Side-chain preferences of a minibinder against a PadR-family regulator

A tyrosine projecting from a target helix stood out in the modelled binding site, where side chains from the third and fourth helices of a 74-residue minibinder gathered around it. The target was the transcription regulator PadR N-terminal domain-containing protein. All structures and binding outcomes described here were predicted by computation, and none was measured.

Target sequence: MKRNKHLPLTETTYYILLALFEEAHGYAIMQKVEEMSGGDVRIAAGTMYGAIENLLKQKWIKSIPSDDRRRKVYIITETGKEIVELETNRLRKLLNTANQLGFGGDSYDKV

Starting binder: SSAEIEALLKALKDELREQFADSPELVKLVDEMTVENFEAQSDKLMIAANAKGEDDSVIFDKQFDFKQKAKALQ

Predicted complex (target, then binder):
Amino acid sequence: MKRNKHLPLTETTYYILLALFEEAHGYAIMQKVEEMSGGDVRIAAGTMYGAIENLLKQKWIKSIPSDDRRRKVYIITETGKEIVELETNRLRKLLNTANQLGFGGDSYDKV
Amino acid sequence: SSAEIEALLKALKDELREQFADSPELVKLVDEMTVENFEAQSDKLMIAANAKGEDDSVIFDKQFDFKQKAKALQ
């Protein structure tokens, strides 16, 4: 099967999409990504602005109404979920290959 | 245009100065904001405001709105 032209995703893009499986405003996305990555990925606000804009243009996320009109709230779309699934499968194949070579775990299963 | 983008930035900075009127440290960071340094300065301001317990989501949205409007004018 031919790889999707948008893959691979950057690590930043992948985390932002994961953070938006539940609705969140832009600052909450930044906090969620830092938490999910164990502190390894911190997205600066300036970088987040461009990332949100690009994801909106791709229609991988959408803005939604919020009770507080002063906040812009986002959520992943069905297209965005499809992209996440494709990237997850790509990453799983990479990990499976490394595991078969004895990286990342006990090699019991390799025998 | 350049003049329109500078006017948008001035409006943003005026709102932020009013919001942070009780914090000279935050006002200083707002005063230092330029069109050229906007992305880096936005991050500094967000970090400093968070350390002082300000509502970072409102600040984020105001800065994002500026960025979107400025891009539309280029």

That tyrosine, target Tyr49, met binder Phe38, Ser42, Phe60, Gln63, Phe64 and Lys67, while target Tyr27 lay against binder Met46, Asn50, Asp56 and Phe60. Each mutant was made from and compared with the current lead, initially the starting binder.

Ser57Asn, in binder helix 4, was predicted to be neutral. The serine had rested against target His25 and hydrogen-bonded to target Arg71. The mutant could not be placed reliably, leaving the asparagine's contacts unknown, and it was not kept.

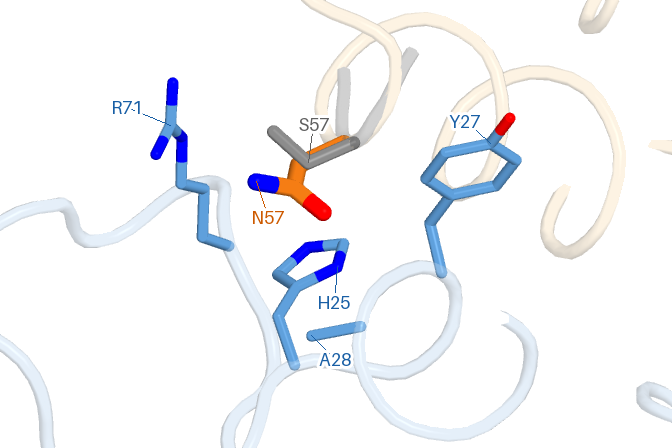
Ser57Asn is shown with the old side chain in gray, the new one in orange, and target His25, Tyr27, Ala28 and Arg71 in blue. The close-ups each come from a single predicted structure, whose polar contacts are dashed; the text follows the consensus of the predictions, so the two can differ.

Asp55Arg, in the loop between binder helices 3 and 4, gave a predicted loss. The aspartate had only grazed target Arg71. Bringing another positive charge near that arginine may have been unfavorable, although the mutant's model was too uncertain to confirm this.

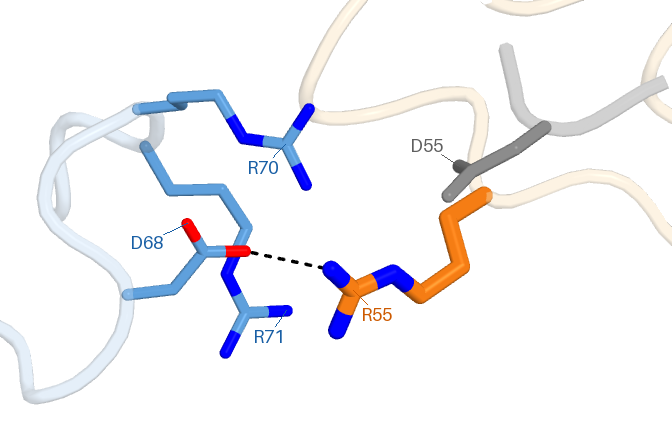
Asp55Arg is shown with target Asp68, Arg70 and Arg71.

Asn50Met, in binder helix 3, was expected to reduce affinity. The asparagine had hydrogen-bonded to target Tyr27, a role for which methionine is poorly suited. No dependable binding geometry emerged to show what replaced that contact.

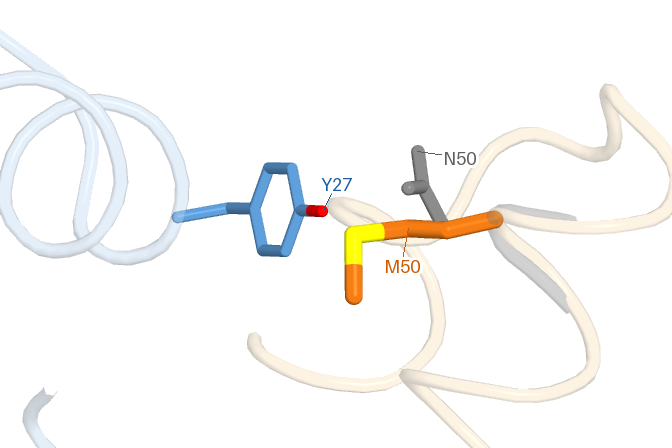
Asn50Met is overlaid on the current lead's pose beside target Tyr27.

The helix 4 mutant Asp61Leu was a poorer predicted binder. The aspartate had accepted a hydrogen bond from the backbone of target Lys72. A leucine side chain cannot do so, which plausibly explained the loss, though the mutant's position was uncertain.

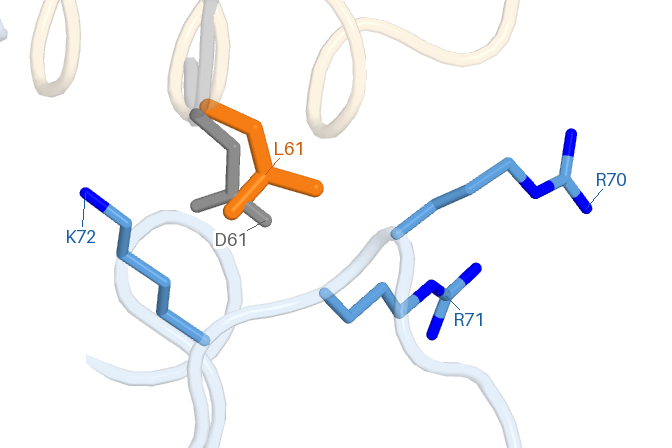
Asp61Leu is overlaid on the current lead's pose beside target Arg70, Arg71 and Lys72.

Glu39Asp in helix 3, combined with Asp56Ala in helix 4, produced a large predicted gain. The shorter acid at binder position 39 still lay against target Gly46. Binder Ala56 kept touching target Tyr27 but gave up the aspartate's hydrogen bond to it. Binder Phe38 and Gln63 also lost their packing against target Tyr49, and binder Asp65 its salt bridge to target Lys72, so the contacts did not explain the gain. Removing a partly buried charge beside the Tyr27 ring may have helped, but neither mutation was tested alone. Both were carried forward in the current lead.

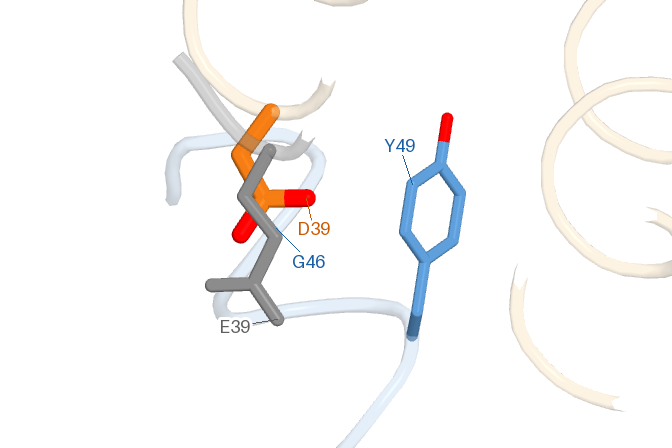
Glu39Asp is shown with target Gly46 and Tyr49.

Asn50Ile was predicted to be deleterious. In the current lead the asparagine rested against target Tyr27, as did the isoleucine that replaced it. Changes elsewhere were mixed: binder Ser57 gained a hydrogen bond to target Arg71, for example, while binder Asp61 lost its packing against target Lys72. Taken with the methionine result, this suggested that a polar amide suited position 50 better than a hydrophobic group.

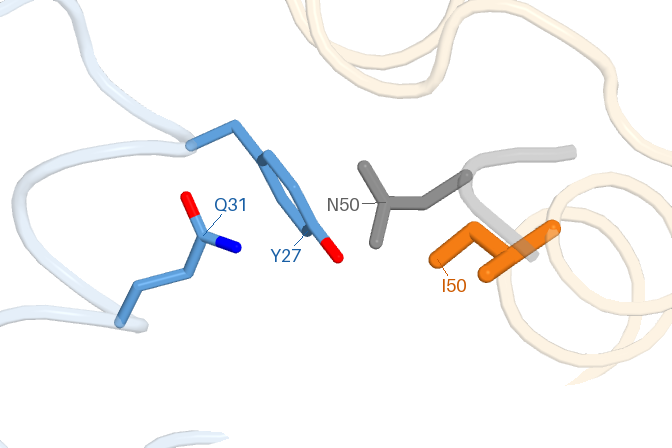
Asn50Ile is shown with target Tyr27 and Gln31.

Together, Ser42Leu in helix 3 and Ala56Trp in helix 4 made a far poorer predicted binder. The serine had lightly brushed target Ala45 and Tyr49, and the alanine had sat against target Tyr27. Both replacements added bulk close to the target, so crowding was a reasonable inference, but no reliable complex was obtained and neither could be blamed individually.

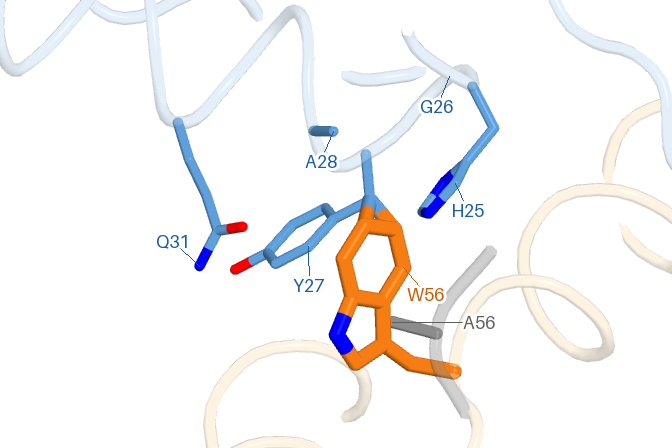
Ala56Trp is shown with target His25, Gly26, Tyr27, Ala28 and Gln31.

Pairing Ile47Ala in helix 3 with Phe64Met in helix 4 left predicted binding about the same. The isoleucine had only skimmed target Tyr27 and Arg42, so shortening it removed little. The methionine preserved the phenylalanine's contacts with target Tyr49 and Ile52 and also reached Glu53, suggesting that a flexible hydrophobic chain could stand in for the ring. Neither mutation was retained.

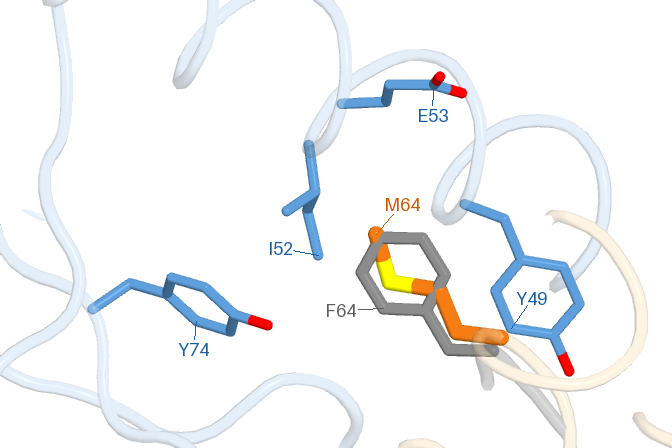
Phe64Met is shown with target Tyr49, Ile52, Glu53 and Tyr74.

Met46Leu, in helix 3, was expected to enhance affinity. The methionine had touched target Tyr27, Met30 and Ala45, whereas the leucine met only Tyr27, and binder Ser57 gained a hydrogen bond to target Arg71. Leucine has fewer rotatable bonds to immobilize on binding, which may have outweighed its shorter reach. This mutant became the current lead.

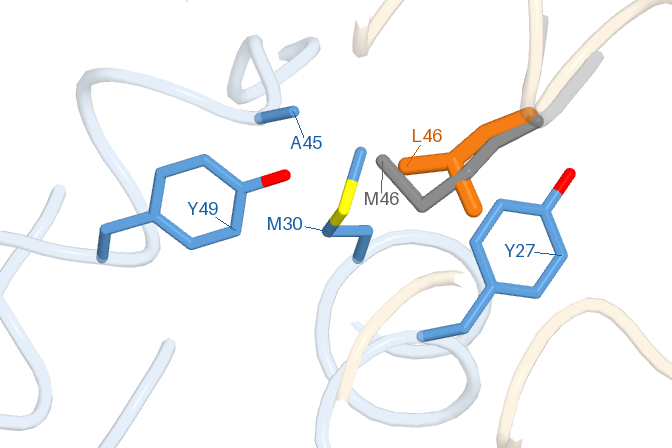
Met46Leu is shown with target Tyr27, Met30, Ala45 and Tyr49.

Asp43Glu, also in helix 3, was predicted to be neutral. Both acids formed a salt bridge with target Arg42, lay against Ala44 and hydrogen-bonded to the backbone of Ala45, although glutamate lost the packing against Ala45. The extra methylene was apparently tolerated because the carboxylate kept its partners. The current lead retained aspartate.

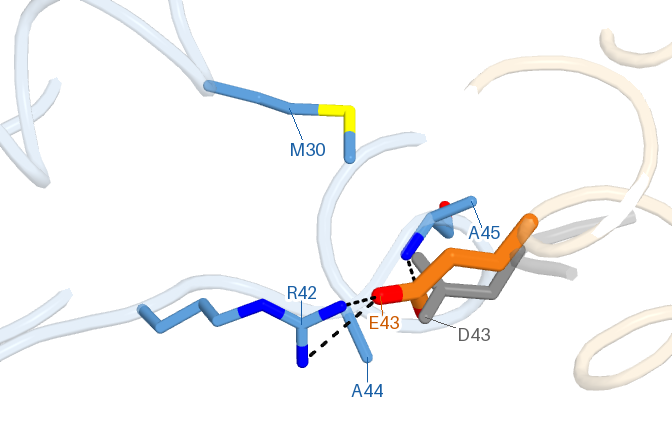
Asp43Glu is shown with target Met30, Arg42, Ala44 and Ala45.

Ala56Gly brought neither a predicted gain nor a loss. Glycine kept only a trace of the alanine's contact with target Tyr27, while binder Asn50 and Ser42 gained hydrogen bonds to target Tyr27 and Tyr49, respectively. The methyl group thus seemed dispensable, consistent with position 56 mainly needing to be small. Alanine stayed in place.

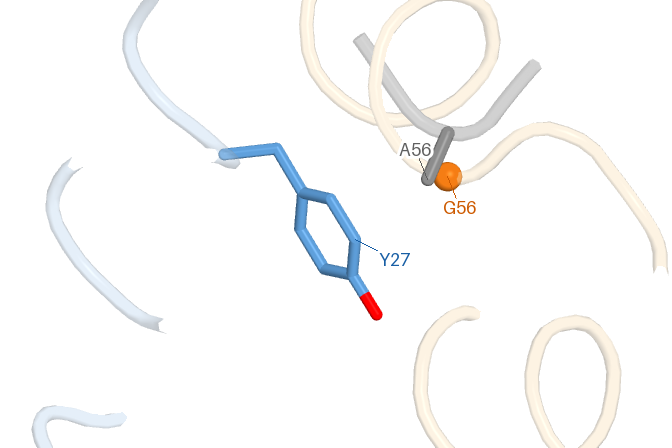
Ala56Gly is shown with target Tyr27.

The combination of Asp43Trp and Asp61Gln caused a large predicted loss. These binder aspartates had hydrogen-bonded to the target backbone at Ala45 and Lys72, respectively, and Asp43 had also paired with target Arg42. Removing both charges while adding a bulky indole probably disrupted this anchoring, but the mutant had no trustworthy pose and the two effects could not be separated.

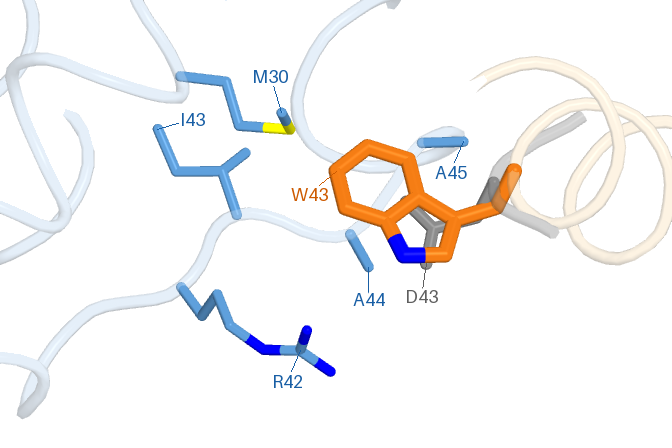
Asp43Trp is shown with target Met30, Arg42, Ile43, Ala44 and Ala45.

Phe64Trp was predicted to be strongly deleterious. The tryptophan kept the phenylalanine's contacts with target Tyr49 and Ile52 and extended to Glu53 and Lys72, while binder Asp65 regained its salt bridge to target Lys72. These added contacts did not account for the loss. Since methionine had been tolerated in a double mutant, the larger, rigid indole may simply have fitted the space poorly.

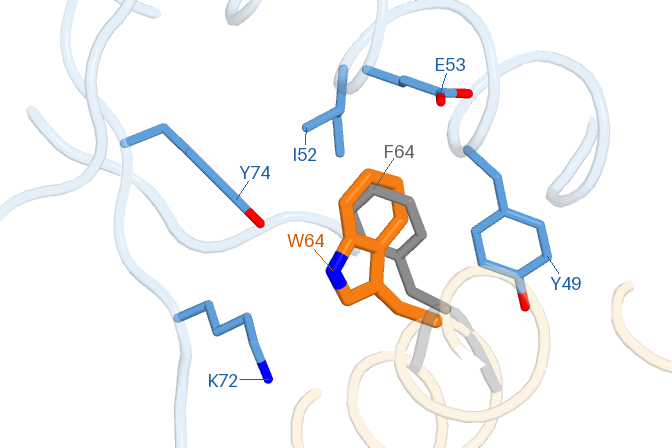
Phe64Trp is shown with target Tyr49, Ile52, Glu53, Lys72 and Tyr74.

Asp61Glu together with Phe64Ala was expected to reduce affinity greatly. Lengthening the acid could have disturbed its hydrogen bond to the backbone of target Lys72, and alanine was probably too short to cover target Tyr49 and Ile52 as phenylalanine had. The modelled complex was unreliable, and either mutation or both could have been responsible.

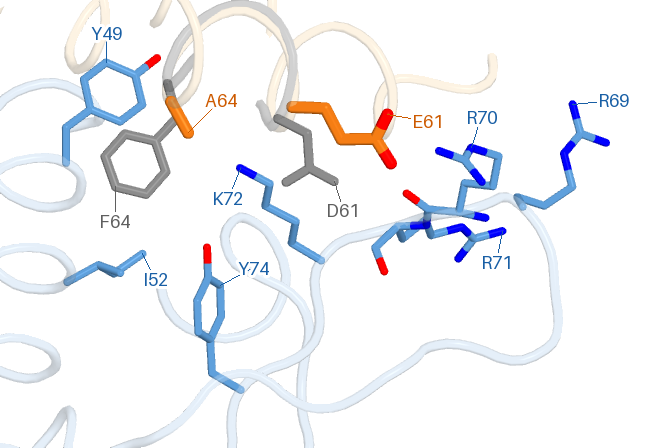
Asp61Glu and Phe64Ala are overlaid on the current lead's pose near target Tyr49, Ile52, Arg71 and Lys72.

The loop mutant Asp55Trp was a poorer predicted binder. In the current lead the aspartate formed a salt bridge with target Arg71, whereas the tryptophan merely leaned on that residue, and binder Ser42 lost its packing against target Tyr49. Alongside the arginine result, this pointed to a preference for negative charge at position 55.

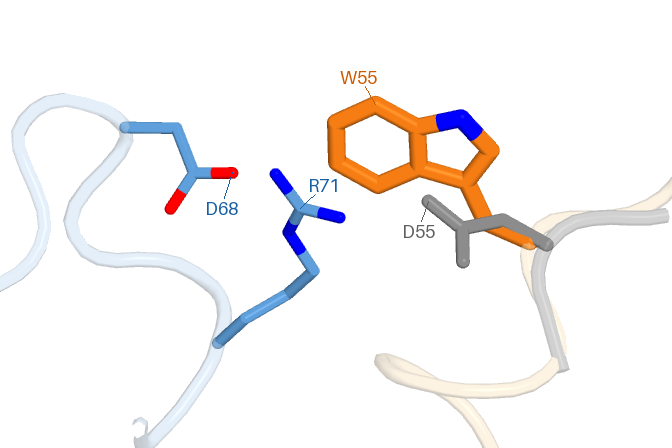
Asp55Trp is shown with target Asp68 and Arg71.

Asn50Met, now made in a lead carrying Glu39Asp, Met46Leu and Asp56Ala, gave a large predicted loss. Both side chains lay against target Tyr27, and binder Lys71 gained packing against target Glu53, so the contacts offered no clear cause. The result again suggested that the small polar amide was preferred to a larger hydrophobic side chain.

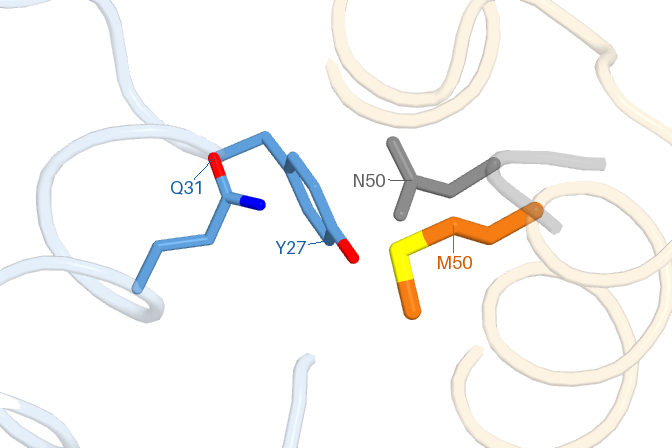
Asn50Met is shown with target Tyr27 and Gln31.

Ser57Asn, repeated in that same background, was predicted to be beneficial. The serine had touched target His25 and hydrogen-bonded to Arg71. The asparagine rested against both and formed hydrogen bonds to the backbone of target Tyr27 and Ala28. These residues lie at the start of a helix, where free backbone NH groups can readily engage an amide oxygen. Because the mutation had been neutral in the starting binder, its benefit probably depended on the intervening changes. It joined the current lead.

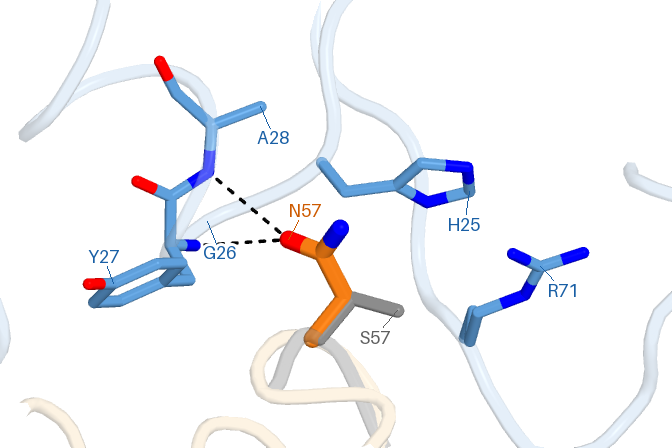
Ser57Asn is shown with target His25, Gly26, Tyr27, Ala28 and Arg71.

Phe60Leu, in helix 4, yielded a far poorer predicted binder. The phenyl ring had filled a pocket formed by target Gly26, Tyr27, Met30, Met48, Tyr49 and Ile52. Leucine reached only Gly26, Tyr27 and Tyr49, presumably leaving the hydrophobic interior underfilled. Binder Asp55 also came close to the like charge of target Asp68. The phenylalanine was retained.

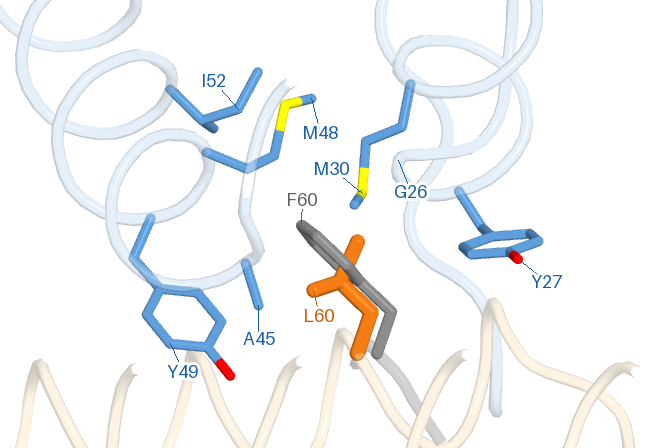
Phe60Leu is shown with target Gly26, Tyr27, Met30, Ala45, Met48, Tyr49 and Ile52.

The best design overall carried Glu39Asp, Met46Leu, Asp56Ala and Ser57Asn. It was a far better predicted binder than the starting sequence, and its interface was modelled with confidence.

Final binder: SSAEIEALLKALKDELREQFADSPELVKLVDEMTVENFDAQSDKLLIAANAKGEDANVIFDKQFDFKQKAKALQ

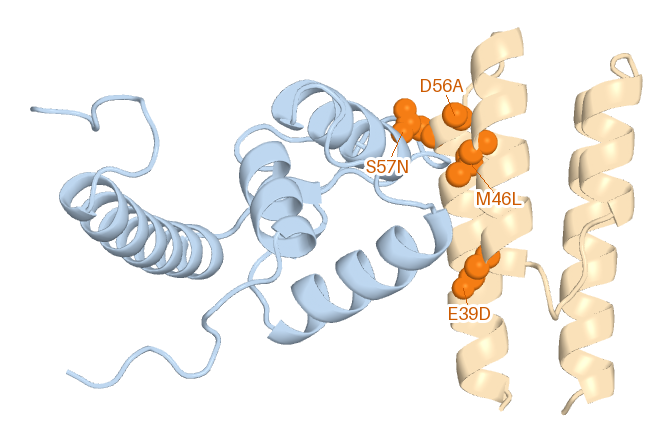
The whole final complex is shown with the target in pale blue, the binder in pale orange, and side chains that differ from the start as orange spheres.

The predictions favored a closely fitted hydrophobic center on the binder: Phe60 in the pocket between target Tyr27 and Tyr49, leucine at position 46 against target Tyr27, and phenylalanine, or possibly methionine, at 64 against target Tyr49 and Ile52. Around it they favored polar groups that reached the target backbone, namely aspartate or glutamate at 43, aspartate at 61 and, once the other retained mutations were present, asparagine at 57. They also favored binder Asp55 opposite target Arg71, asparagine at 50 and alanine or glycine at 56, with Asp39 supported only in combination with Ala56.

The predictions argued against leucine at 60 or 61, tryptophan at 64, hydrophobic replacements at 50 and loss of the acid at 55. Double mutants also cautioned, less specifically, against bulk at 42, 43 or 56, longer side chains at 61 and alanine at 64. Additional contacts alone were a poor guide to predicted affinity, which appeared to depend more on side chains matching the size and polarity of their sites.